Tuning an antibody against an antibiotic biosynthesis monooxygenase

The surface this antibody covers has three parts: a greasy patch formed largely by helices, an exposed strand edge, and a cluster of positively charged side chains. It belongs to an antibiotic biosynthesis monooxygenase from Enterobacterales, and the sequence may represent just one domain of that protein.

Target sequence: MIAVIFEVKIKPGKQARYLSLAADLKALLMDVEGFISIERFQSLSTEGKLLSLSWWETEEAFYNGR

Starting antibody Fv: VH: QVQLQESGPGLVKPSETLSLTCTVSGGSISSLFYLWGWIRQPPGKGLEWIGSIFFGGSTIYNPSLKSRVTISVDTSKNQFSLKMNSMTAADTAVYYCARQDLFRDEDGTLEPPNAIDYWGQGTLVTVSS VL: QSALTQPPSVSGAPGQRVAISCTGSSANLDAGTDIHWYQQLPRTAPKLLIYGDDDRPSGVPDRFSGSQSGTSASLVITGLQPEDEADYFCQSLIYGDLGNVFGTGTKVTVL

Structure prediction before any mutation:
């Protein structure tokens, strides 16, 4: 089981739209073999910065979808 | 560089089914970062999105066309396909396949999902007896 | 599903400024919505011109710029050139699903 982390930079005023789209993406990911979960966290110090944390069964499962 | 190429018949009889295939080269269709779509343009008119597919098989369709459209993916051939039933003269159009960029990765930073960054050359489909 | 509204045509002389509006309802265009623009030269496929309201892909001249305010977006061409004569389309995603909406299209004529 591995963790994959991305920083996500969002333009001012666009966060609500991004989070709605990210929920749609999560639904697509549920059908990908080896995907476990994804969650997003907001930076407390930097406006417009989010962190995407996803969990995968193997590194190969994530790499093959990249 | 990624390239998309449509293939299929240029002529379809009324009431019959259109079948088109898009072949992706220079990149993998099996990508977490992209949707693969079909868009059409009647001669001299605007663009109409038909539907999109994610490589895992999930589809999103234009509600006005949904009842007669099926999009499928074959990851082993790096291809996705369009089937449209009950064709009429109103369906005469140039059909494009396209890649939609869900995420843009900039050195480990993702930009918001968005635009259609690659289009095929398009194929004219004429519906005529 | 509603198309985004664009003027059917705009025109200008070489070197002039033209602007193309893209207007939607609050259901398909608001301040949080990203608007993309495509250029379609005669008898060719569309090409991405502006994404995320105001970002230019590599190779697109800086005389092309985009902006968004409320339920309206705009593509501006400054220093208009003969090769800019083409059709221009805006596009957005439908809020809450991954569906696409295109604008009605604008023909730019260089006089």
């Amino acid at each position: 089981m591995i963790a994959v982390i991305f920083e996500v930079k969002i333009k001012p005023g666009k966060q609500a739209r991004y989070l709605s789209l990210a929920a749609d993406l999560k639904a697509l990911l549920m059908d990908v073999e080896g995907f476990i979960s994804i969650e997003r966290f907001q930076s407390l110090s930097t406006e417009g910065k989010l962190l995407s944390l996803s969990w995968w069964e193997t590194e190969e499962a994530f790499y093959n979808g990249r | 560089q990624v390239q998309l190429q449509e293939s299929g018949p240029g002529l379809v009889k009324p009431s019959e089914t259109l079948s088109l295939t898009c072949t992706v080269s220079g990149g993998s269709i099996s990508s977490l970062f992209y949707l693969w779509g079909w868009i059409r343009q009647p001669p001299g008119k605007g663009l109409e999105w038909i539907g999109s597919i994610f490589f895992g098989g999930s589809t999103i369709y234009n509600p006005s066309l949904k009842s007669r459209v099926t999009i499928s993916v074959d990851t082993s051939k790096n291809q996705f396909s369009l089937k449209m039933n009950s064709m009429t003269a109103a369906d005469t159009a140039v059909y494009y396949c396209a890649r939609q960029d869900l995420f843009r990765d900039e050195d480990g930073t993702l930009e918001p999902p968005n635009a259609i960054d690659y289009w095929g050359q398009g194929t004219l489909v004429t519906v005529s007896s | 599903q509603s198309a985004l509204t664009q003027p059917p045509s705009v025109s200008g002389a070489p070197g002039q400024r033209v602007a193309i509006s893209c207007t939607g309802s609050s259901a398909n265009l608001d301040a949080g919505t990203d608007i993309h623009w495509y250029q379609q030269l005669p008898r060719t496929a569309p090409k991405l011109l502006i994404y995320g309201d105001d970002d230019r892909p590599s190779g697109v001249p800086d005389r092309f710029s985009g902006s968004q305010s409320g339920t309206s977006a705009s593509l501006v061409i400054t220093g208009l050139q003969p090769e800019d004569e083409a059709d221009y389309f805006c596009q957005s995603l439908i809020y809450g699903d991954l569906g696409n909406v295109f604008g009605t299209g604008t023909k730019v004529t260089v006089l």

All structures and effects on binding described here come from computation, and none has been measured. Residues are numbered sequentially along each chain, without an antibody numbering scheme. Antibody residues carry VH or VL, and unlabelled residues belong to the target.

In the starting model, VH Leu32, VH Phe54, VH Phe55 and VH Phe103 cover the greasy patch, which includes Leu25, Leu28, Val32, Trp56 and Phe62. The long CDR-H3 loop pairs its backbone with the strand edge at Glu7 and Lys9, while VL aspartates meet Lys11 and Lys14. Each mutant is built from and compared with the best design so far, called the reference.

The first mutant carries VL Ala31→Gln in CDR-L1, and predicted affinity decreases. The alanine's backbone hydrogen-bonds to Lys14, whereas glutamine only brushes Gly13 and Lys14. A backbone hydrogen bond from VL Asp97 to Asp24 also goes, so the longer side chain seems to offer nothing for what is lost.

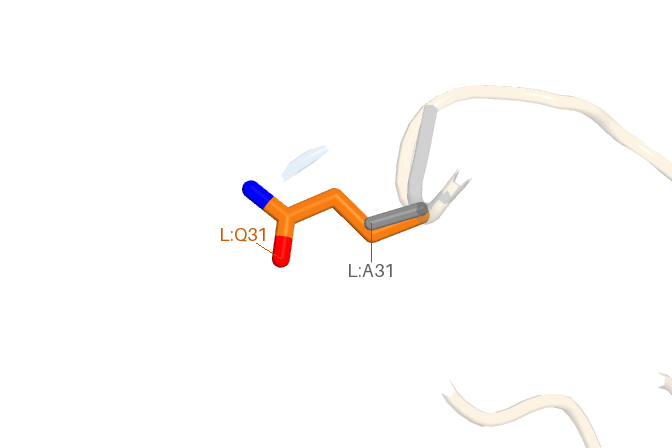
VL Ala31→Gln, with the old side chain gray and the new one orange; target residues are blue in the close-ups, though none is near enough to appear here. Each close-up shows one of several predicted models, with close polar atoms joined by dashes; the discussion ignores those that don't recur across predictions.

Next door, VL Gly32→Trp is predicted to impair binding. Glycine lies lightly against Gly13, Lys14 and Arg17, and tryptophan grazes only Arg17. Hydrogen bonds from VL Thr33 to Lys14 and from VH Leu110 to Glu7 disappear, suggesting that the bulky ring unsettles the fit without finding a pocket.

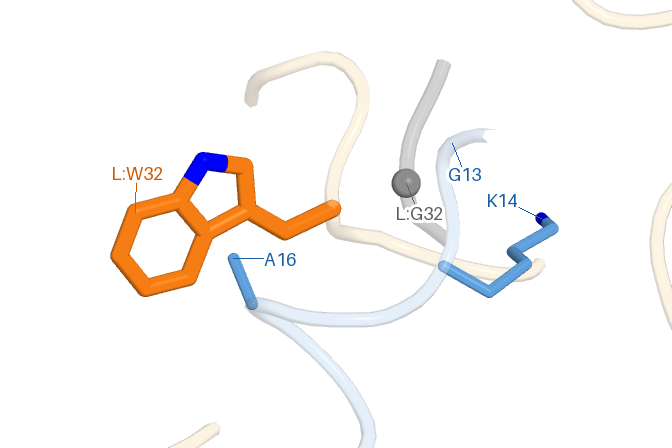
VL Gly32→Trp beside target Gly13, Lys14 and Ala16.

With VH Phe55→Tyr, VH Thr109→Val and VH Asn114→Asp together, predicted binding is stronger. In CDR-H2, tyrosine keeps the contact with Val32 and adds Gly65. In CDR-H3, valine rests on Glu7 and Lys9 as threonine did, and aspartate forms a salt bridge with Arg17 where asparagine had no steady partner. VL Asp34 also engages Arg17 and VH Phe54 reaches Leu25, although some VL bonds to Lys11 and Lys14 are lost. Charge pairing around Arg17 is a plausible source of the gain, but no single substitution can be credited. This mutant becomes the reference.

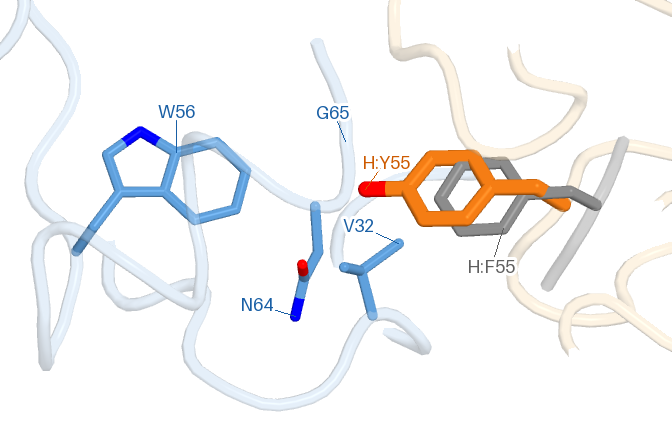
VH Phe55→Tyr with target Val32, Trp56, Asn64 and Gly65.

VL Ala31→Tyr leaves predicted affinity about the same. In the new reference this alanine has no steady contact, and tyrosine settles against Gly13. That added contact apparently counts for little, and alanine stays.

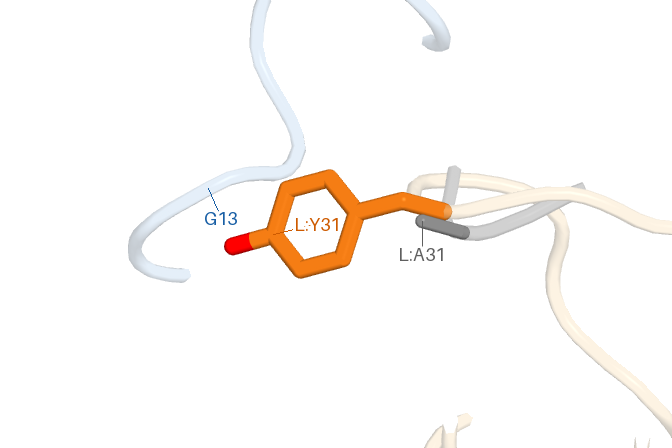
VL Ala31→Tyr next to target Gly13.

After VH Phe54→Ile in CDR-H2, predicted binding is weaker. Phenylalanine spans Leu25, Leu28, Leu29 and Val32, while isoleucine reaches only Leu28. Neighbours pick up some contacts, but VH Leu32 loses its backbone hydrogen bond with Gly65. Being hydrophobic is probably not enough here: the patch seems to need the breadth of the ring.

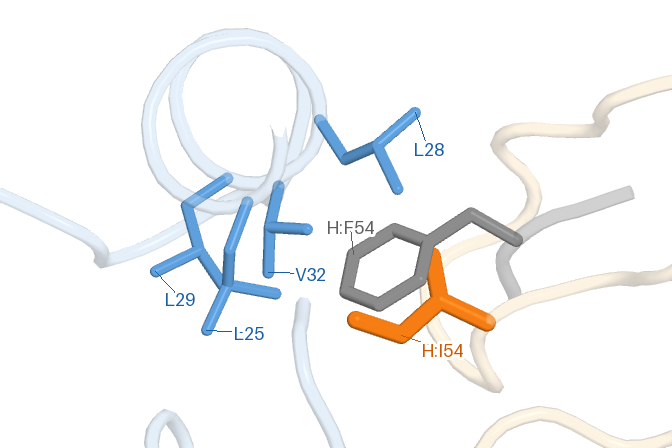
VH Phe54→Ile among target Leu25, Leu28, Leu29 and Val32.

VH Leu102→Ser in CDR-H3 makes the antibody less likely to bind, by the model. Leucine only skims Leu21, and serine has no lasting contact. Yet the pose shifts, and despite some new contacts, VH Phe54 leaves Leu25, VH Tyr55 leaves Gly65 and VH Phe103 leaves Tyr18. The leucine may help position these rings, a job that a small polar side chain would do poorly.

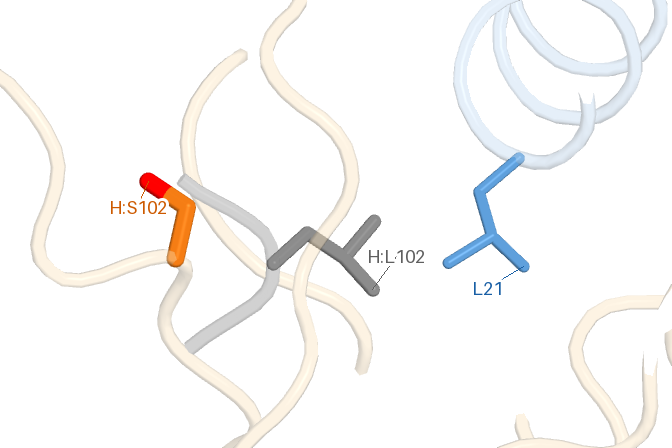
VH Leu102→Ser near target Leu21.

For VL Asp55→Tyr in CDR-L2, predicted binding is essentially unchanged. A salt bridge with Lys11 gives way to packing against the same lysine, and Arg17 loses its bonds to VL Asp34 and VL Tyr95. A ring can lie along lysine's hydrocarbon stem, which may offset those losses. The reference keeps aspartate.

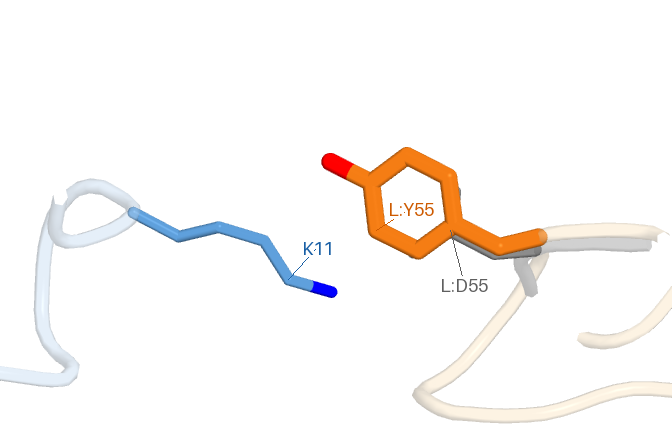
VL Asp55→Tyr beside target Lys11.

VL Tyr95→Leu in CDR-L3 has no clear effect on predicted affinity. Leucine gives up the hydrogen bond to Arg17, still lies against Arg17 and Ser20, and adds Leu21. This looks like an even trade of a polar contact for a greasy one, and it is not carried forward.

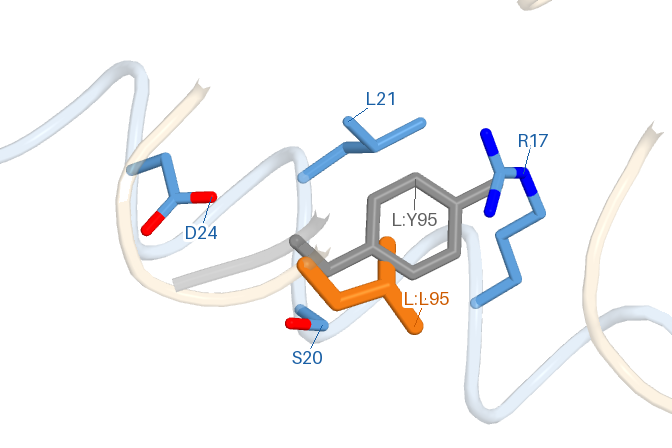
VL Tyr95→Leu with target Arg17, Ser20, Leu21 and Asp24.

With VH Phe54→Val, predicted affinity decreases sharply. Of the patch the ring covered, valine holds only Leu28. VH Leu32 also loses Phe62, and VH Tyr55 loses Val32. Valine is smaller than isoleucine and costs more, which fits the idea that this space needs filling.

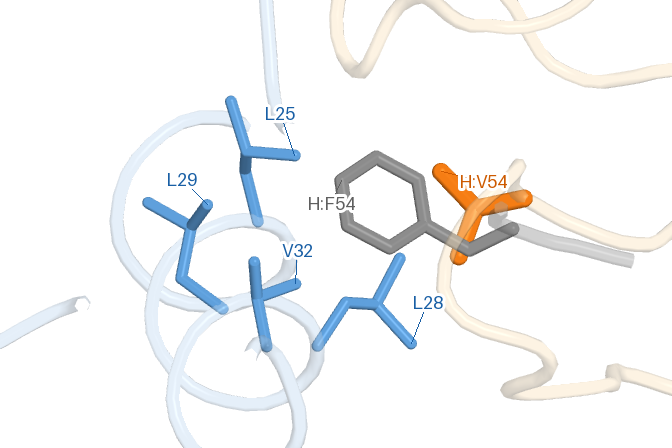
VH Phe54→Val facing target Leu25, Leu28, Leu29 and Val32.

The combination of VH Tyr55→Thr, VH Gly108→Val and VH Glu111→Tyr is predicted to impair binding. Threonine loses the ring's contacts with Val32 and Gly65. In CDR-H3, glycine's backbone hydrogen bond with Glu7 dwindles to a glancing contact with valine, while the new tyrosine leans on Lys11, which glutamate hardly reached. Either the missing ring at VH 55 or the loss of glycine's backbone freedom could be responsible.

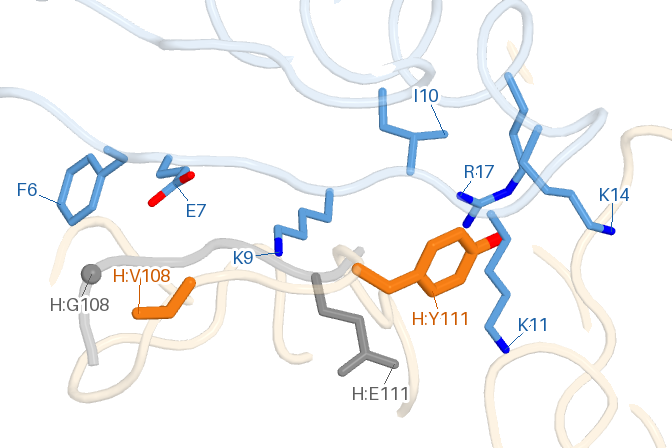
VH Glu111→Tyr and VH Gly108→Val with target residues including Phe6, Glu7, Lys9 and Lys11.

Another mutant combines VH Val109→Thr, VH Pro113→Ala and VH Asp114→Asn, and its predicted binding is weaker. Two of these restore starting residues. Threonine keeps Lys9 but drops Glu7, and alanine just reaches Leu21 where proline had no steady contact. Asparagine cannot keep the salt bridge with Arg17, and the bridges from VL Asp34 to Arg17 and VL Asp55 to Lys11 also vanish. This again points to charge pairing, without isolating it.

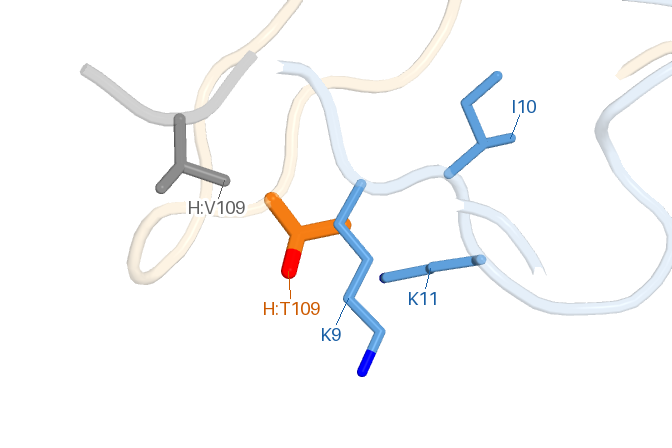
VH Val109→Thr near target Lys9, Ile10 and Lys11, with the old antibody laid onto the new pose.

Predicted affinity holds level with VL Asp97→Glu in CDR-L3. Both residues make only a faint contact with Asp24, so lengthening the acid gains no partner. The reference is unchanged.

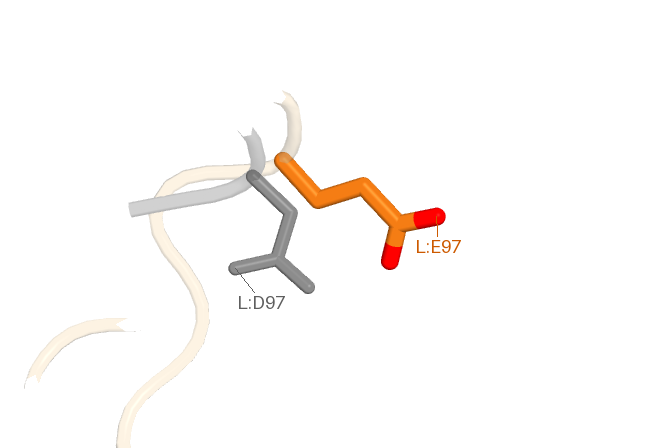
VL Asp97→Glu, with no target residue near enough to draw.

With VH Pro113→Val in CDR-H3, predicted affinity increases. Neither residue steadily touches the target, but neighbouring VH Pro112 now rests on Tyr18. That contact also appears in mutants that bring no gain, so the contacts do not explain the result, and an effect on loop shape is only a possibility. Valine joins the reference.

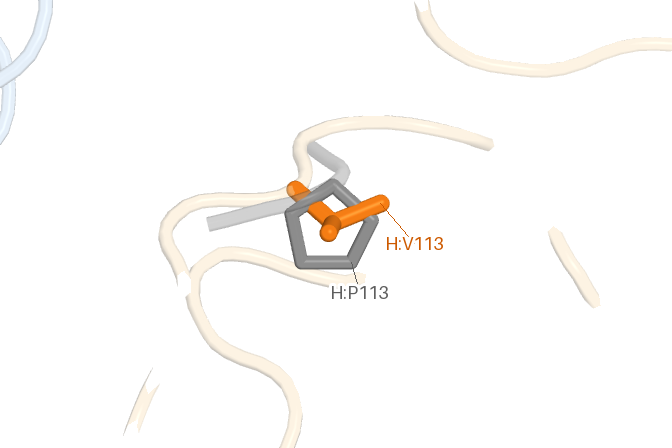
VH Pro113→Val, with no target residue close enough to show.

VH Ser31→Asn in CDR-H1 is predicted to improve binding. Serine grazes Gly65, and asparagine grazes both Gly65 and Arg66. A longer polar side chain may suit this end of the target chain, though such light contacts are thin evidence. The substitution is carried forward.

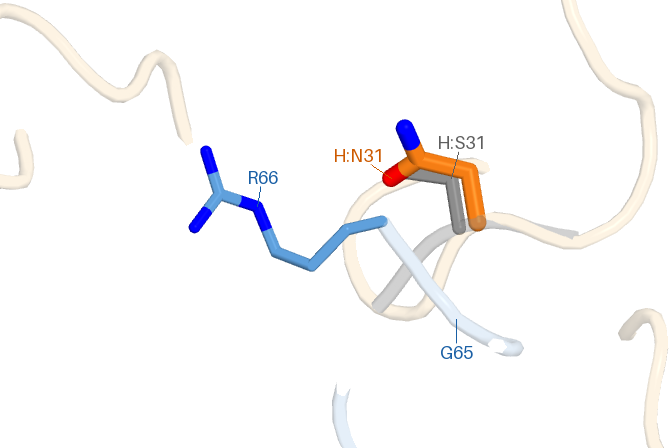
VH Ser31→Asn beside target Gly65 and Arg66.

In the same loop, VH Ser28→Gln leaves the antibody about as likely to bind, by the model. Serine has no steady contact, whereas glutamine hydrogen-bonds to the backbone of Asn64 and Arg66. These bonds may simply replace ones made with water. Serine stays.

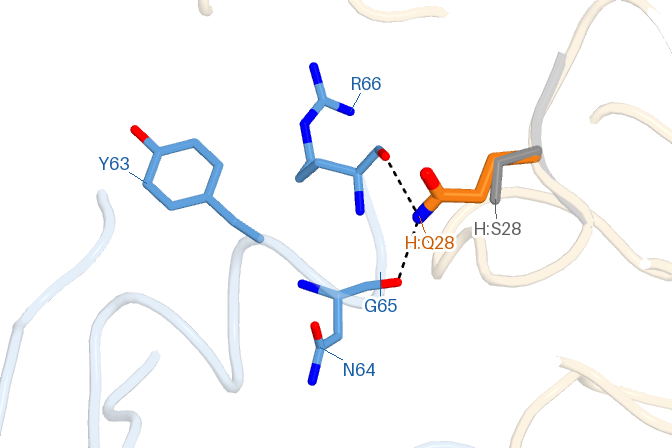
VH Ser28→Gln with target Tyr63, Asn64, Gly65 and Arg66.

When VH Phe54→Val is made in the updated reference, predicted binding is much weaker. Contact again shrinks to Leu28 alone, and VH Leu32 gains Leu29 but loses Trp56, Phe62 and its hydrogen bond with Gly65. The ring seems to hold its neighbour in place as well as covering the patch.

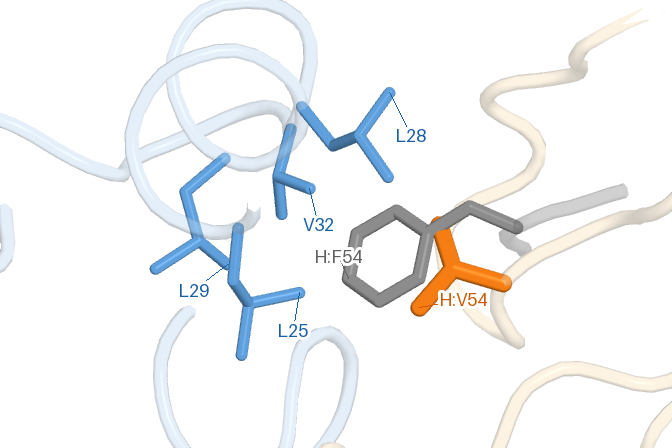
VH Phe54→Val in the updated reference, with target Leu25, Leu28, Leu29 and Val32.

Together, VH Ser30→Asp, VH Asp105→Tyr and VL Leu98→Phe greatly decrease predicted affinity. In CDR-H1, light contacts with Asn64, Gly65 and Arg66 become a light contact with Tyr63. In CDR-H3, tyrosine stays against Phe6 but forfeits the salt bridge with Arg66. In CDR-L3, phenylalanine adds Leu21 and Leu25 to leucine's Asp24 and Leu28, and elsewhere VL regains bonds to Lys11 and Lys14. The lost salt bridge is a reasonable suspect, though any of the three substitutions could contribute.

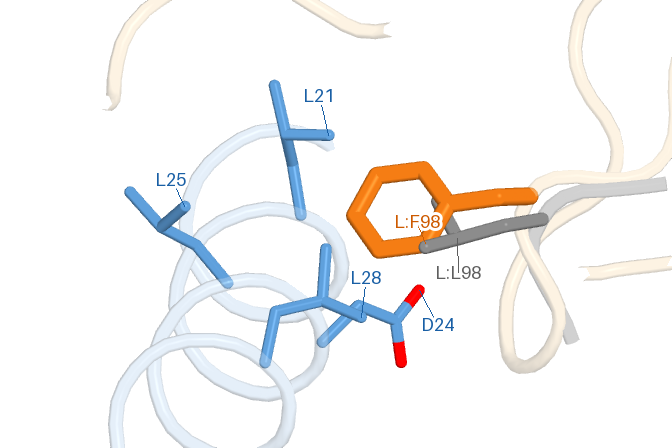
VL Leu98→Phe among target Leu21, Asp24, Leu25 and Leu28.

The best design overall carries VH Ser31→Asn, VH Phe55→Tyr, VH Thr109→Val, VH Pro113→Val and VH Asn114→Asp, with VL unchanged. Its predicted binding is far stronger than that of the starting antibody, and its interface is modelled with confidence.

Final antibody Fv: VH: QVQLQESGPGLVKPSETLSLTCTVSGGSISNLFYLWGWIRQPPGKGLEWIGSIFYGGSTIYNPSLKSRVTISVDTSKNQFSLKMNSMTAADTAVYYCARQDLFRDEDGVLEPVDAIDYWGQGTLVTVSS VL: QSALTQPPSVSGAPGQRVAISCTGSSANLDAGTDIHWYQQLPRTAPKLLIYGDDDRPSGVPDRFSGSQSGTSASLVITGLQPEDEADYFCQSLIYGDLGNVFGTGTKVTVL

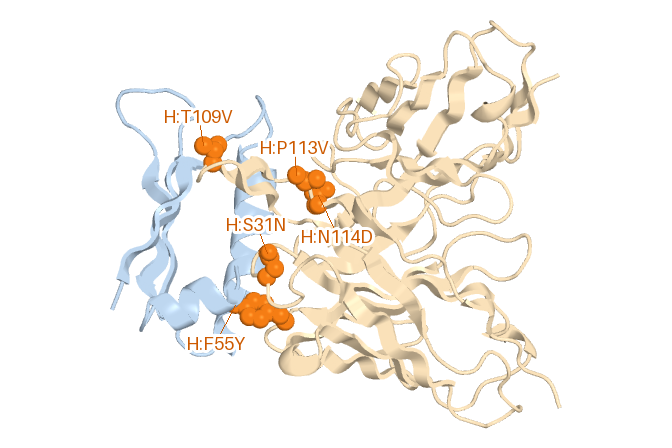
The whole final complex, with the target pale blue, the antibody pale orange and the side chains that differ from the start as orange spheres.

Against this target, the predictions most clearly favor a broad aromatic side chain at VH 54, covering Leu25, Leu28, Leu29 and Val32. Around it sit VH Leu32, VH Tyr55 and VH Phe103, with VH Leu102 as likely support. Along the strand edge, the favored design pairs the backbone of VH Gly108 and VH Leu110 with the target's. It also places acids at VH 114 and VH 105, opposite Arg17 and Arg66, although the evidence for those acids, the glycine and the tyrosine comes from combined substitutions. Valine at VH 113 and asparagine at VH 31 each improve predicted binding on their own, despite little or no direct contact.

The predictions argue against smaller branched side chains at VH 54, serine at VH 102, glutamine at VL 31 and tryptophan in place of VL Gly32. They are indifferent to the substitutions tried at VH 28, VL 55, VL 95 and VL 97. Overall, they favor keeping the greasy patch covered and the arginines paired over simply adding contacts around the rim.